# Side-chain replacements in an antibody Fv against a Spo0A C-terminal domain protein

The target is a sporulation initiation factor Spo0A C-terminal domain-containing protein from unclassified Bacillota.

Target sequence: MSDLDDILYQLGVYPTQRGYHITAVAVAIGRQEPEKLQMLTKWLYPAVALRCSCSSAAVERNLRATANRAWDTNSKLVSQIAQRELTGPPTAGDFVWMLCRHLSAQKKGA

Starting Fv, with heavy (HC) and light (LC) chains each numbered sequentially: VH: EVKLLESGGGLVQPGGSQKLSCAASGFTFSDYIMSWVRQAPGKGLEWIGEILVNPSVKNYTPSLKDKFIISRDNAKNTLYLQMSKVRSEDTALYYCARAEEIALAYWGQGTTLTVSS VL: DIVMTQAAFSNPVTLGTSASISCRSSKSLLSLNGNQFLYWYLQKPGQSPQLLIYQFSKLASGVPDRFSSSGSGTDFTLRISRVEAEDVGVYYCAQLYDPPFTFGGGTKLEIK

Predicted complex (target, then binder):
């Protein structure tokens, strides 16, 4: 099952949290338009900001806070999704990228 | 096979304390969010709270937060519910449940706590 | 807190006919991903709750497809086609959208 909501729940990020909404939009955009993941500040964060009616700076802050919460809640799962042993929380951009990659790999099974 | 077995219920006087246990087997206990849910006699289900993979991270129903403490011992595959200052309203069947796919999919049989007057 | 509301009883049904059980939430359970965090449980007499439907419309393992869910946002219905005697029990809706997670009061399904 590929389910961003299940992953976020396991990371302590619930649907009513602002970080949840921004992460869900970022991952949706990153999966549909993967080129935007190559230029976070120029392409991804502005696209997320437009959909969430906030600033690009607010997008980055919320993604960073969410990555920190995810790490504090379940660093083992964060490292598994990243496919390497992490020594601290991922950056905002790496958090989105690793979620996009993980969810796309699950859908490609078979 | 996932198995959850609650224990530690029984008769307790008002104002007393009780610690319930949930023994887990058939899965890697330390990888899962665990929850407690209770059901008063003739009543519906009430979520008590959860403890995440990081045992320091817990969420509770607000009215129960200062009264109940959820903990886990990952070495013993055991979930705990510490209850203090119990009242007659705490008489219930207490279930543990394992979260999966953001659902409470696996439930134990429950253990009954009875708070006498 | 999100309040889940159910009627305590459904109309008794004849075996083999359809039943519907309603549930209303005080807030929308729809996420930005398009998922709805509505859940249905059956508690048969003397048993632990059994998950029937998770994330609005997904059937739990081993649950027959005569169970289905409809609705959106705040108003939800569990439908049971071709009701069988084993379907007797109390049906709870629940939300796992935001803690505290909450259940409806339960709706008892009775056979005529």
């Amino acid at each position: 099952m590929s389910d961003l909501d299940d992953i976020l729940y396991q990371l302590g990020v619930y649907p009513t949290q602002r970080g949840y909404h921004i992460t869900a939009v970022a991952v949706a955009i990153g999966r549909q338009e993967p080129e935007k993941l190559q230029m976070l500040t120029k392409w991804l964060y502005p696209a997320v900001a437009l959909r969430c009616s906030c600033s690009s700076a607010a997008v980055e802050r919320n993604l960073r806070a969410t990555a920190n919460r995810a790490w504090d809640t379940n660093s083992k799962l964060v490292s598994q999704i990243a496919q390497r042993e992490l020594t601290g929380p991922p950056t905002a951009g790496d958090f989105v990228w690793m979620l996009c990659r993980h969810l796309s790999a699950q859908k490609k099974g078979a | 096979e996932v198995k959850l077995l609650e224990s530690g219920g029984g008769l307790v006087q008002p104002g007393g304390s009780q610690k319930l246990s949930c023994a887990a087997s058939g899965f890697t206990f330390s990888d899962y969010i665990m929850s407690w849910v209770r059901q008063a006699p003739g009543k519906g289900l009430e979520w008590i709270g959860e403890i995440l993979v990081n045992p320091s991270v817990k969420n509770y129903t607000p009215s129960l937060k200062d009264k109940f403490i959820i903990s886990r011992d990952n070495a013993k595959n055991t979930l705990y519910l510490q209850m203090s200052k119990v009242r007659s309203e705490d008489t219930a069947l207490y279930y543990c449940a394992r979260a999966e796919e953001i659902a409470l999919a696996y439930w134990g049989q429950g253990t009954t706590l009875t708070v006498s007057s | 807190d999100i309040v889940m509301t159910q009627a305590a009883f459904s109309n008794p049904v004849t075996l083999g006919t359809s039943a519907s059980i309603s549930c209303r939430s005080s807030k929308s359970l729809l996420s930005l991903n398009g998922n709805q965090f509505l859940y249905w449980y059956l508690q048969k007499p003397g048993q632990s709750p059994q998950l029937l439907i998770y994330q609005f419309s997904k059937l739990a393992s081993g649950v027959p497809d005569r169970f289905s869910s409809s609705g959106s946002g705040t108003d939800f219905t569990l439908r049971i086609s071709r009701v069988e005697a084993e379907d007797v029990g109390v049906y709870y809706c629940a939300q796992l959208y935001d803690p505290p997670f909450t259940f409806g009061g339960g709706t008892k399904l009775e056979i005529k």

Every structure and binding outcome here comes from computation, not measurement.

## Around target Tyr14 and Pro15

The first candidate is LC Y97S, with the starting Fv as the baseline. LC Tyr97, in CDR-L3, rests against target Pro15 and Thr16. In this variant, predicted recognition of the target is poorer than in the baseline. No reliable binding pose emerges. Aromatic rings stack well on proline, and serine is probably too small to cover that surface.

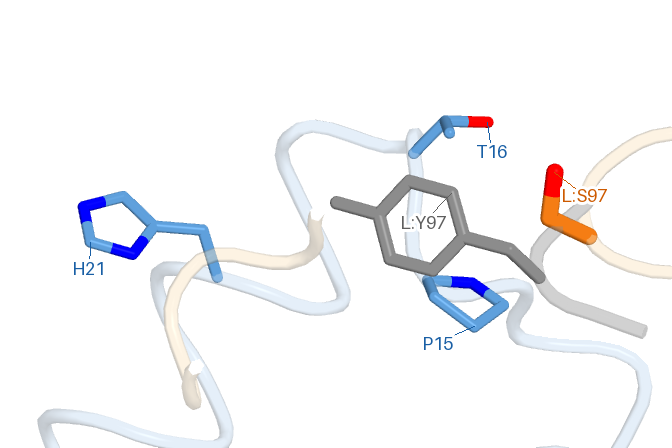
LC Y97S beside target Pro15, Thr16 and His21, with the old side chain gray, the new one orange and target residues blue. Only one of the repeated predictions is pictured each time, with dashes for its possible hydrogen bonds; some don't hold up in repeat predictions, and the text doesn't count them.

Next comes HC D31Y/I33M with LC N33G. In CDR-H1, Asp31 forms a salt bridge with target Lys76, and Ile33 lies against target Tyr9 and Gln10. LC Asn33, in CDR-L1, hydrogen-bonds to target Asp5 and Tyr20. Introduced together, these replacements compromise predicted affinity. The complex has no dependable pose. Tyrosine cannot form the salt bridge and glycine has no side chain to offer, but the three effects cannot be separated.

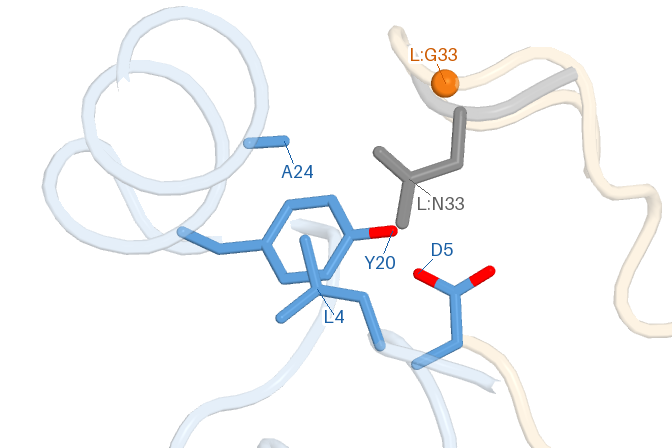
LC N33G, overlaid on the baseline pose, near target Leu4, Asp5, Tyr20 and Ala24.

HC N59K replaces a CDR-H2 asparagine that hydrogen-bonds to target Tyr14. With N59K on the binder, computed binding is down against the baseline. The placement of the Fv becomes uncertain. A long, charged lysine may be unable to reproduce the short amide's hydrogen bond.

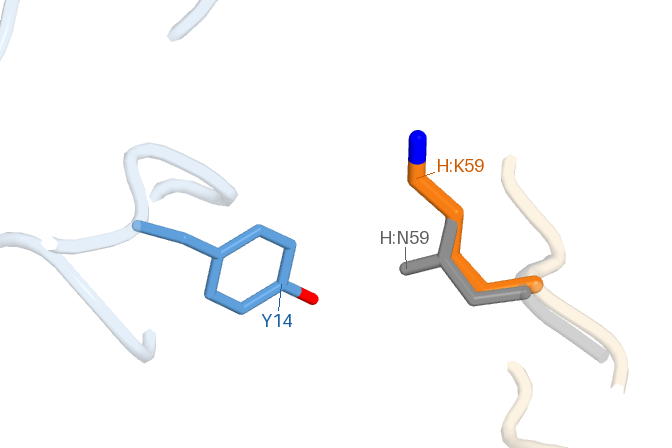
HC N59K next to target Tyr14.

HC E100I with LC S31H/K58Y alters three lightly engaged positions. HC Glu100, in CDR-H3, has no lasting target contact. LC Ser31 grazes target Asp5 and Tyr20, while LC Lys58, in CDR-L2, just reaches target Asp3. For this combination, the predicted binding verdict is unfavorable. The model cannot settle on a pose. Histidine might crowd the space that serine occupies, though either of the other replacements could be responsible.

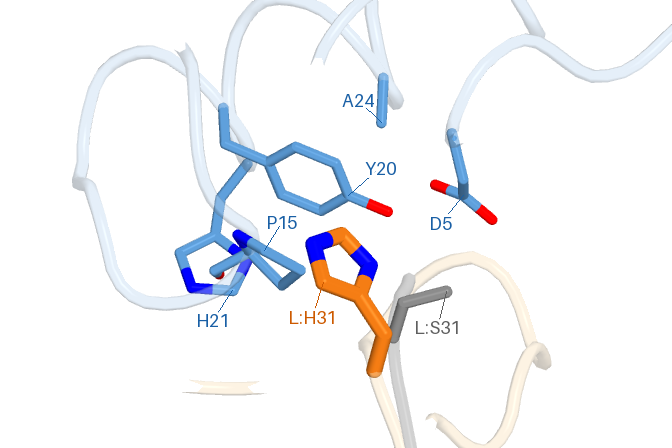
LC S31H, overlaid on the baseline pose, among target Asp5, Pro15, Tyr20, His21 and Ala24.

## CDR-H2 and CDR-L1

HC L52N puts an amide in place of a CDR-H2 leucine that leans on target Thr73. Predicted binding by the L52N variant far surpasses that of the baseline. HC Asn52 still touches Thr73, and contacts shift elsewhere. HC Asn59 now packs against target Tyr14, LC Leu32 against target Tyr20 and LC Asn33 against target Leu4. Meanwhile, LC Asn33 gives up its hydrogen bond to Tyr20, and LC Tyr97 leaves target Thr16.

Asparagine is close to leucine in shape but can hydrogen-bond, so it may suit this polar spot better and let the Fv reseat. L52N joins the baseline.

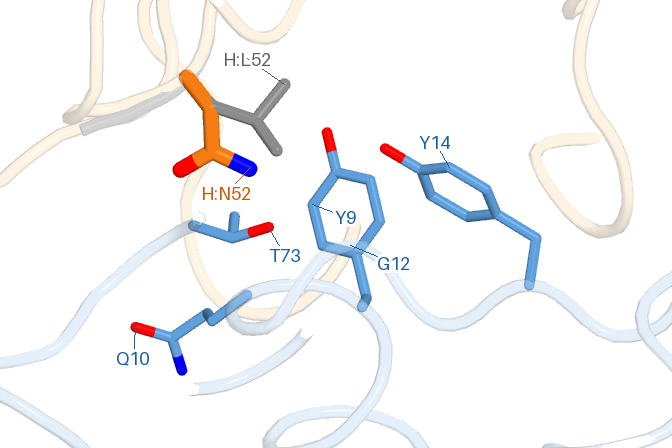
HC L52N with target Tyr9, Gln10, Gly12, Tyr14 and Thr73.

LC K27L changes a CDR-L1 lysine that makes no consistent contact with the target. In the K27L variant, modelled recognition improves over the baseline. The leucine makes no steady contact either, so the interface does not explain the gain. K27L is carried forward.

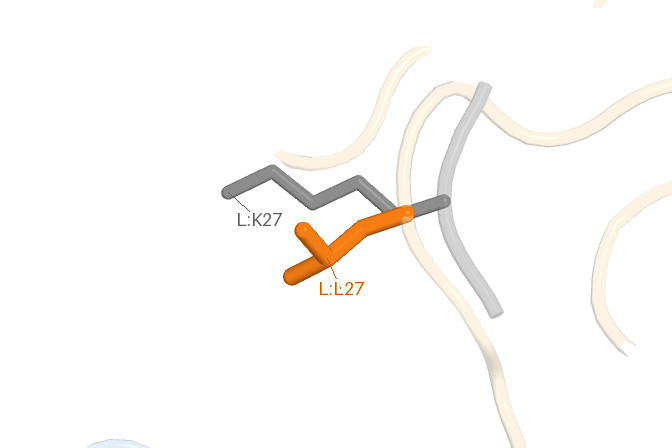
LC K27L, with no target residue near enough to draw.

## The light chain against target Asp5 and Pro15

LC Y97S returns on the updated baseline, where Tyr97 touches only target Pro15. Introduced here, it gives a severely compromised predicted affinity. Again there is no trustworthy pose. The same direction in two backgrounds suggests that covering Pro15 matters even without the Thr16 contact.

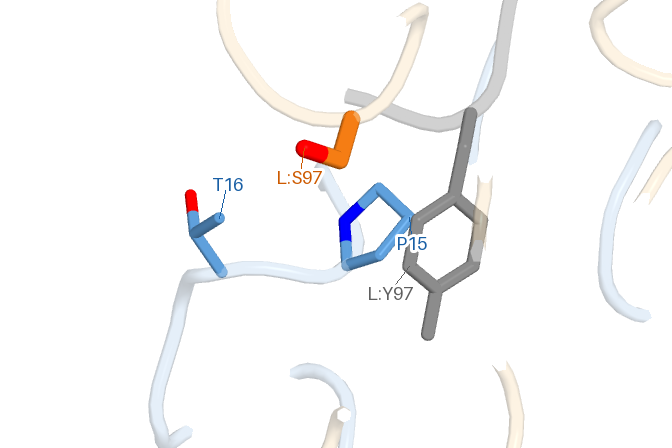
LC Y97S facing target Pro15 and Thr16.

LC N33L/F37W changes two CDR-L1 residues. Asn33 touches target Leu4 and Asp5 and hydrogen-bonds to the latter, and Phe37 also sits against Asp5. With this pair on the binder, computed binding is sharply down against the baseline. LC Leu33 contacts target Leu4, Asp5 and Ala24 but cannot make the hydrogen bond, while LC Trp37 stays on Asp5. The missing bond or the bulkier ring could be the cause, and this candidate cannot distinguish them.

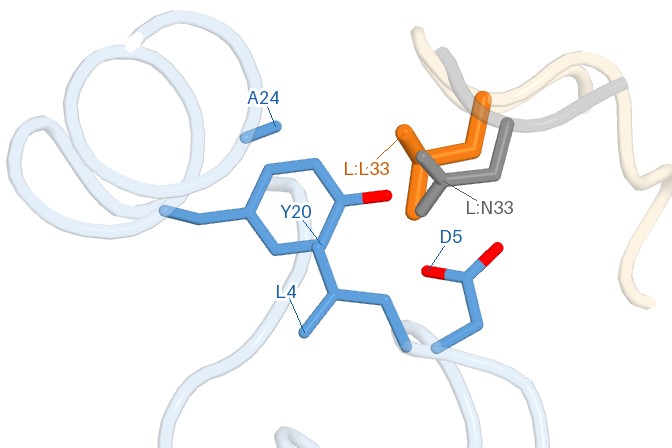
LC N33L beside target Leu4, Asp5, Tyr20 and Ala24.

LC F37Y/Y97F adds a hydroxyl to the ring touching target Asp5 and removes one from the ring touching target Pro15. For this exchange, the predicted verdict is strongly unfavorable. Yet LC Tyr37 hydrogen-bonds to target Asp5 and Tyr20 and reaches Pro15, and LC Phe97 covers Pro15 and Thr16. HC Glu50 and the HC Glu101 backbone gain hydrogen bonds to target Tyr14 and Asp6, respectively.

On the other side of the ledger, HC Asn54 loses a backbone hydrogen bond to target Thr73, and LC Asn33 stops packing against Asp5. These shifts do not readily explain so large a drop. Extra hydrogen bonds are no guarantee of a better prediction.

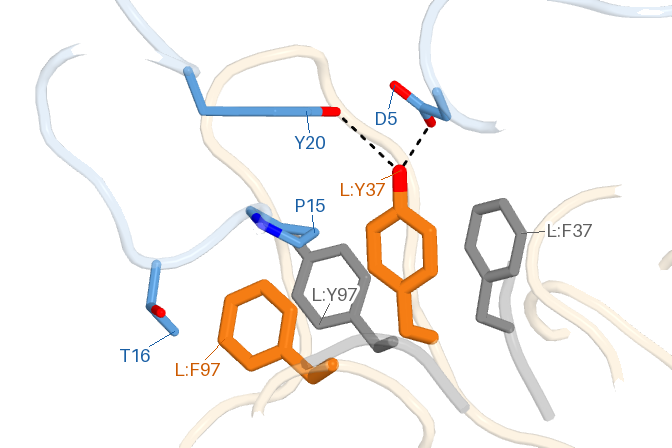
LC F37Y/Y97F with target Asp5, Pro15, Thr16 and Tyr20.

## Target Tyr9 and the helices beside it

HC E50D/A99P changes two neighbors of target Tyr9. HC Glu50, in CDR-H2, hydrogen-bonds to it and lies against it, whereas HC Ala99, in CDR-H3, only brushes it. Predicted binding by this variant exceeds that of the baseline. The shorter HC Asp50 has no steady target contact, and HC Pro99 now packs against Tyr9. LC Phe37 regains target Pro15 and LC Tyr97 regains target Thr16, while HC Asn59 stops packing against target Tyr14.

Proline may supply a firm nonpolar surface for the tyrosine ring, and aspartate may make room. Neither is tested alone, and both enter the baseline.

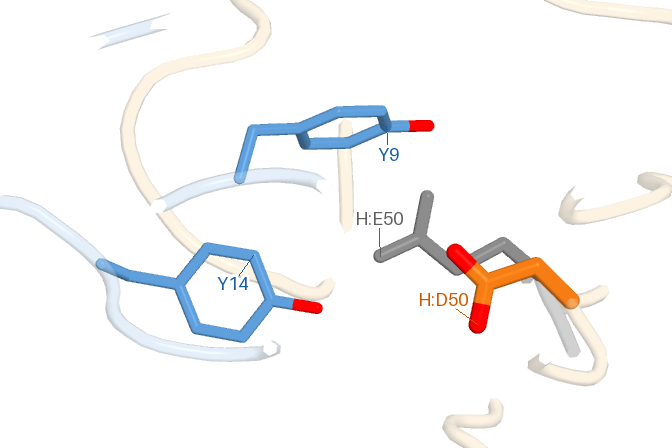
HC E50D near target Tyr9 and Tyr14.

The next candidate combines HC S56R with LC N33L/K58N. HC Ser56, in CDR-H2, and LC Lys58 have no stable target contacts. LC Asn33 touches target Asp5 and, in this baseline, hydrogen-bonds to both Asp5 and Tyr20. In this variant, predicted recognition is better than in the baseline. LC Leu33 settles against target Leu4, Asp5 and Ala24, and LC Ser31 gains contact with target Pro15. HC Arg56 and LC Asn58 make no steady contact.

Leucine plausibly suits the nonpolar patch of Leu4 and Ala24, though the credit belongs to the trio. Its tolerance here points toward F37W in the earlier pair's loss, with the caveat that the backgrounds differ. All three replacements are kept.

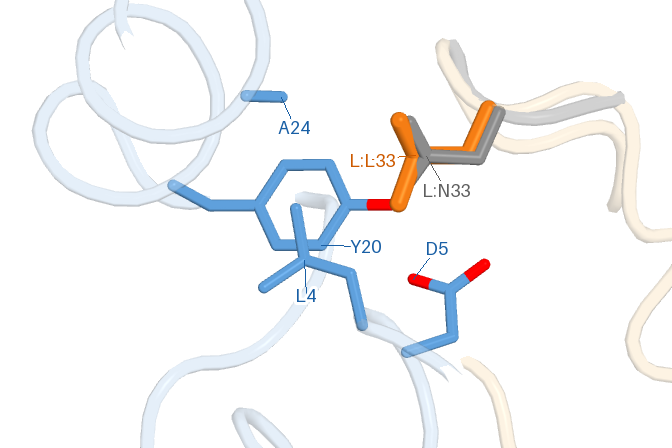
LC N33L with target Leu4, Asp5, Tyr20 and Ala24.

HC I33A trims the isoleucine that rests on target Tyr9. Introduced into the binder, it greatly compromises expected affinity. The alanine no longer holds any target contact, HC Pro99 loses Tyr9, and HC Asn52 loses a hydrogen bond it makes in the baseline to the backbone of target Gln10. HC Glu101 gains a hydrogen bond to target Ser2 but presses against the like-charged target Asp6. The branched isoleucine probably supports the whole arrangement around Tyr9.

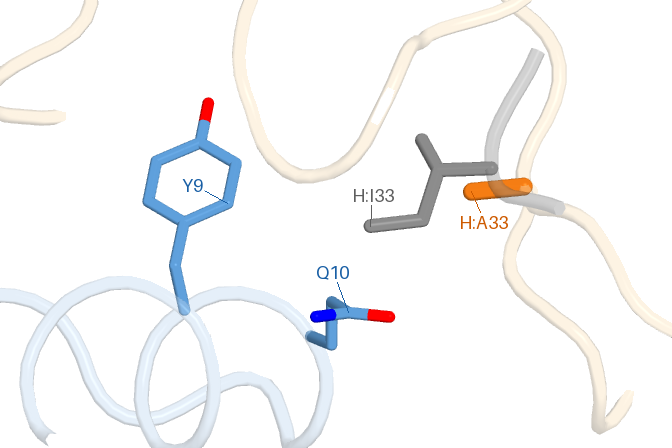
HC I33A beside target Tyr9 and Gln10.

## The target's Pro15–Thr16 loop

LC D98S replaces a CDR-L3 aspartate that touches and hydrogen-bonds to target Thr16. With D98S on the binder, computed binding is about flat against the baseline. Serine keeps the touch without the hydrogen bond, suggesting that neither the bond nor the charge contributes much. The baseline retains LC Asp98.

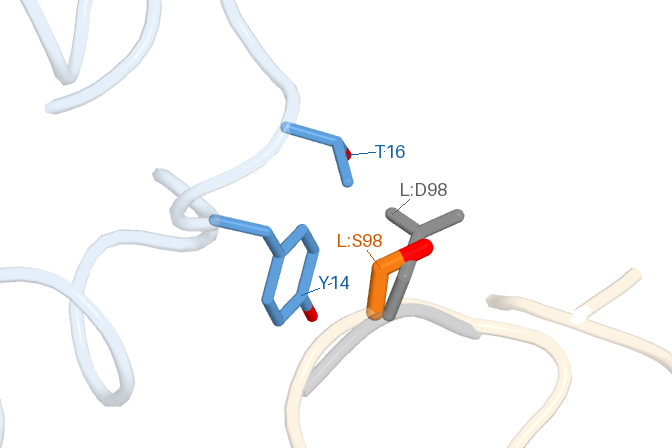
LC D98S near target Tyr14 and Thr16.

LC F37P removes the ring that spans target Asp5 and Pro15. For F37P, the predicted verdict is heavily unfavorable. The proline has no sustained target contact, LC Ser31 loses both Pro15 and a hydrogen bond to target Tyr20, and HC Pro99 leaves target Tyr9. HC Asp50 now engages Tyr9 and HC Ile33 reaches target Gln10, evidently without compensating. Proline likely leaves a gap and may also distort the backbone.

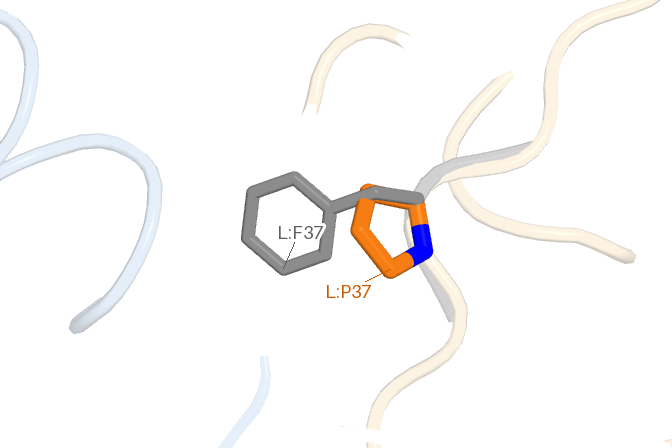
LC F37P, with the previous binder overlaid on the new pose and no target residue close enough to draw.

LC Y97D puts a carboxylate where tyrosine covers target Pro15 and Thr16. Predicted binding by the Y97D variant trails far behind that of the baseline. No credible pose is found. Like serine, aspartate lacks a broad face for the proline, and burying its charge would probably add a penalty.

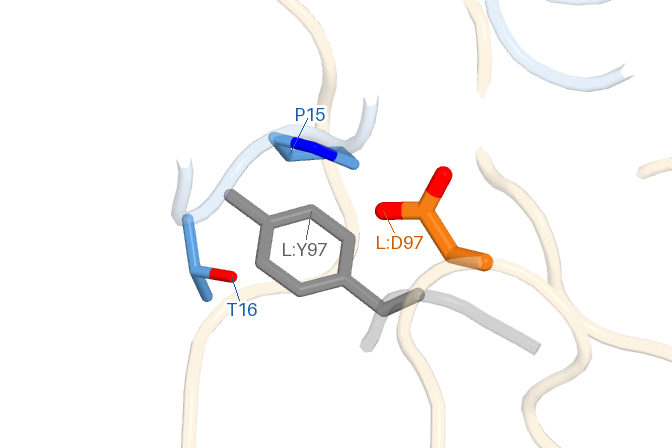
LC Y97D facing target Pro15 and Thr16.

## What this target wants

The best design carries HC E50D/L52N/S56R/A99P and LC K27L/N33L/K58N. It is predicted to bind far better than the starting Fv, with a confidently modelled interface.

Best design: VH: EVKLLESGGGLVQPGGSQKLSCAASGFTFSDYIMSWVRQAPGKGLEWIGDINVNPRVKNYTPSLKDKFIISRDNAKNTLYLQMSKVRSEDTALYYCARPEEIALAYWGQGTTLTVSS VL: DIVMTQAAFSNPVTLGTSASISCRSSLSLLSLLGNQFLYWYLQKPGQSPQLLIYQFSNLASGVPDRFSSSGSGTDFTLRISRVEAEDVGVYYCAQLYDPPFTFGGGTKLEIK

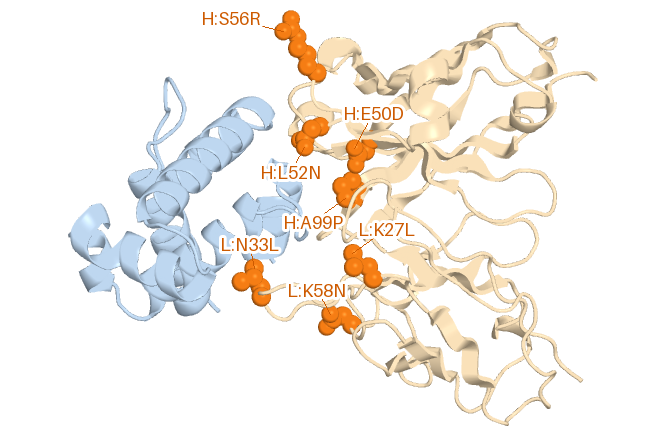
The whole final complex, with the target pale blue, the binder pale orange and side chains that differ from the start as orange spheres.

The predictions favor nonpolar cover for two target rings. Tyr9 is held by HC Ile33, Pro99 and Ile102 and LC Phe101, while Pro15 is held by LC Phe37 and Tyr97. LC Leu33 fits against target Leu4 and Ala24, although its benefit is seen only in combination.

Around these contacts, the models favor short polar side chains. HC Asn52, the largest single gain, meets target Thr73 and the Gln10 backbone. HC Asn54 bonds to the backbone of target Asp72 and Thr73, and HC Asn59 to target Tyr14. LC Ser31 and Asn35 engage target Asp5, and HC Asp31 pairs with target Lys76. LC position 98 accepts either aspartate or serine.

The predictions argue against shrinking HC Ile33, LC Phe37 or LC Tyr97, and against lysine at HC position 59. Even aromatic swaps at LC positions 37 and 97 fare poorly in the combinations tried, so the original phenylalanine and tyrosine remain the best-supported choices.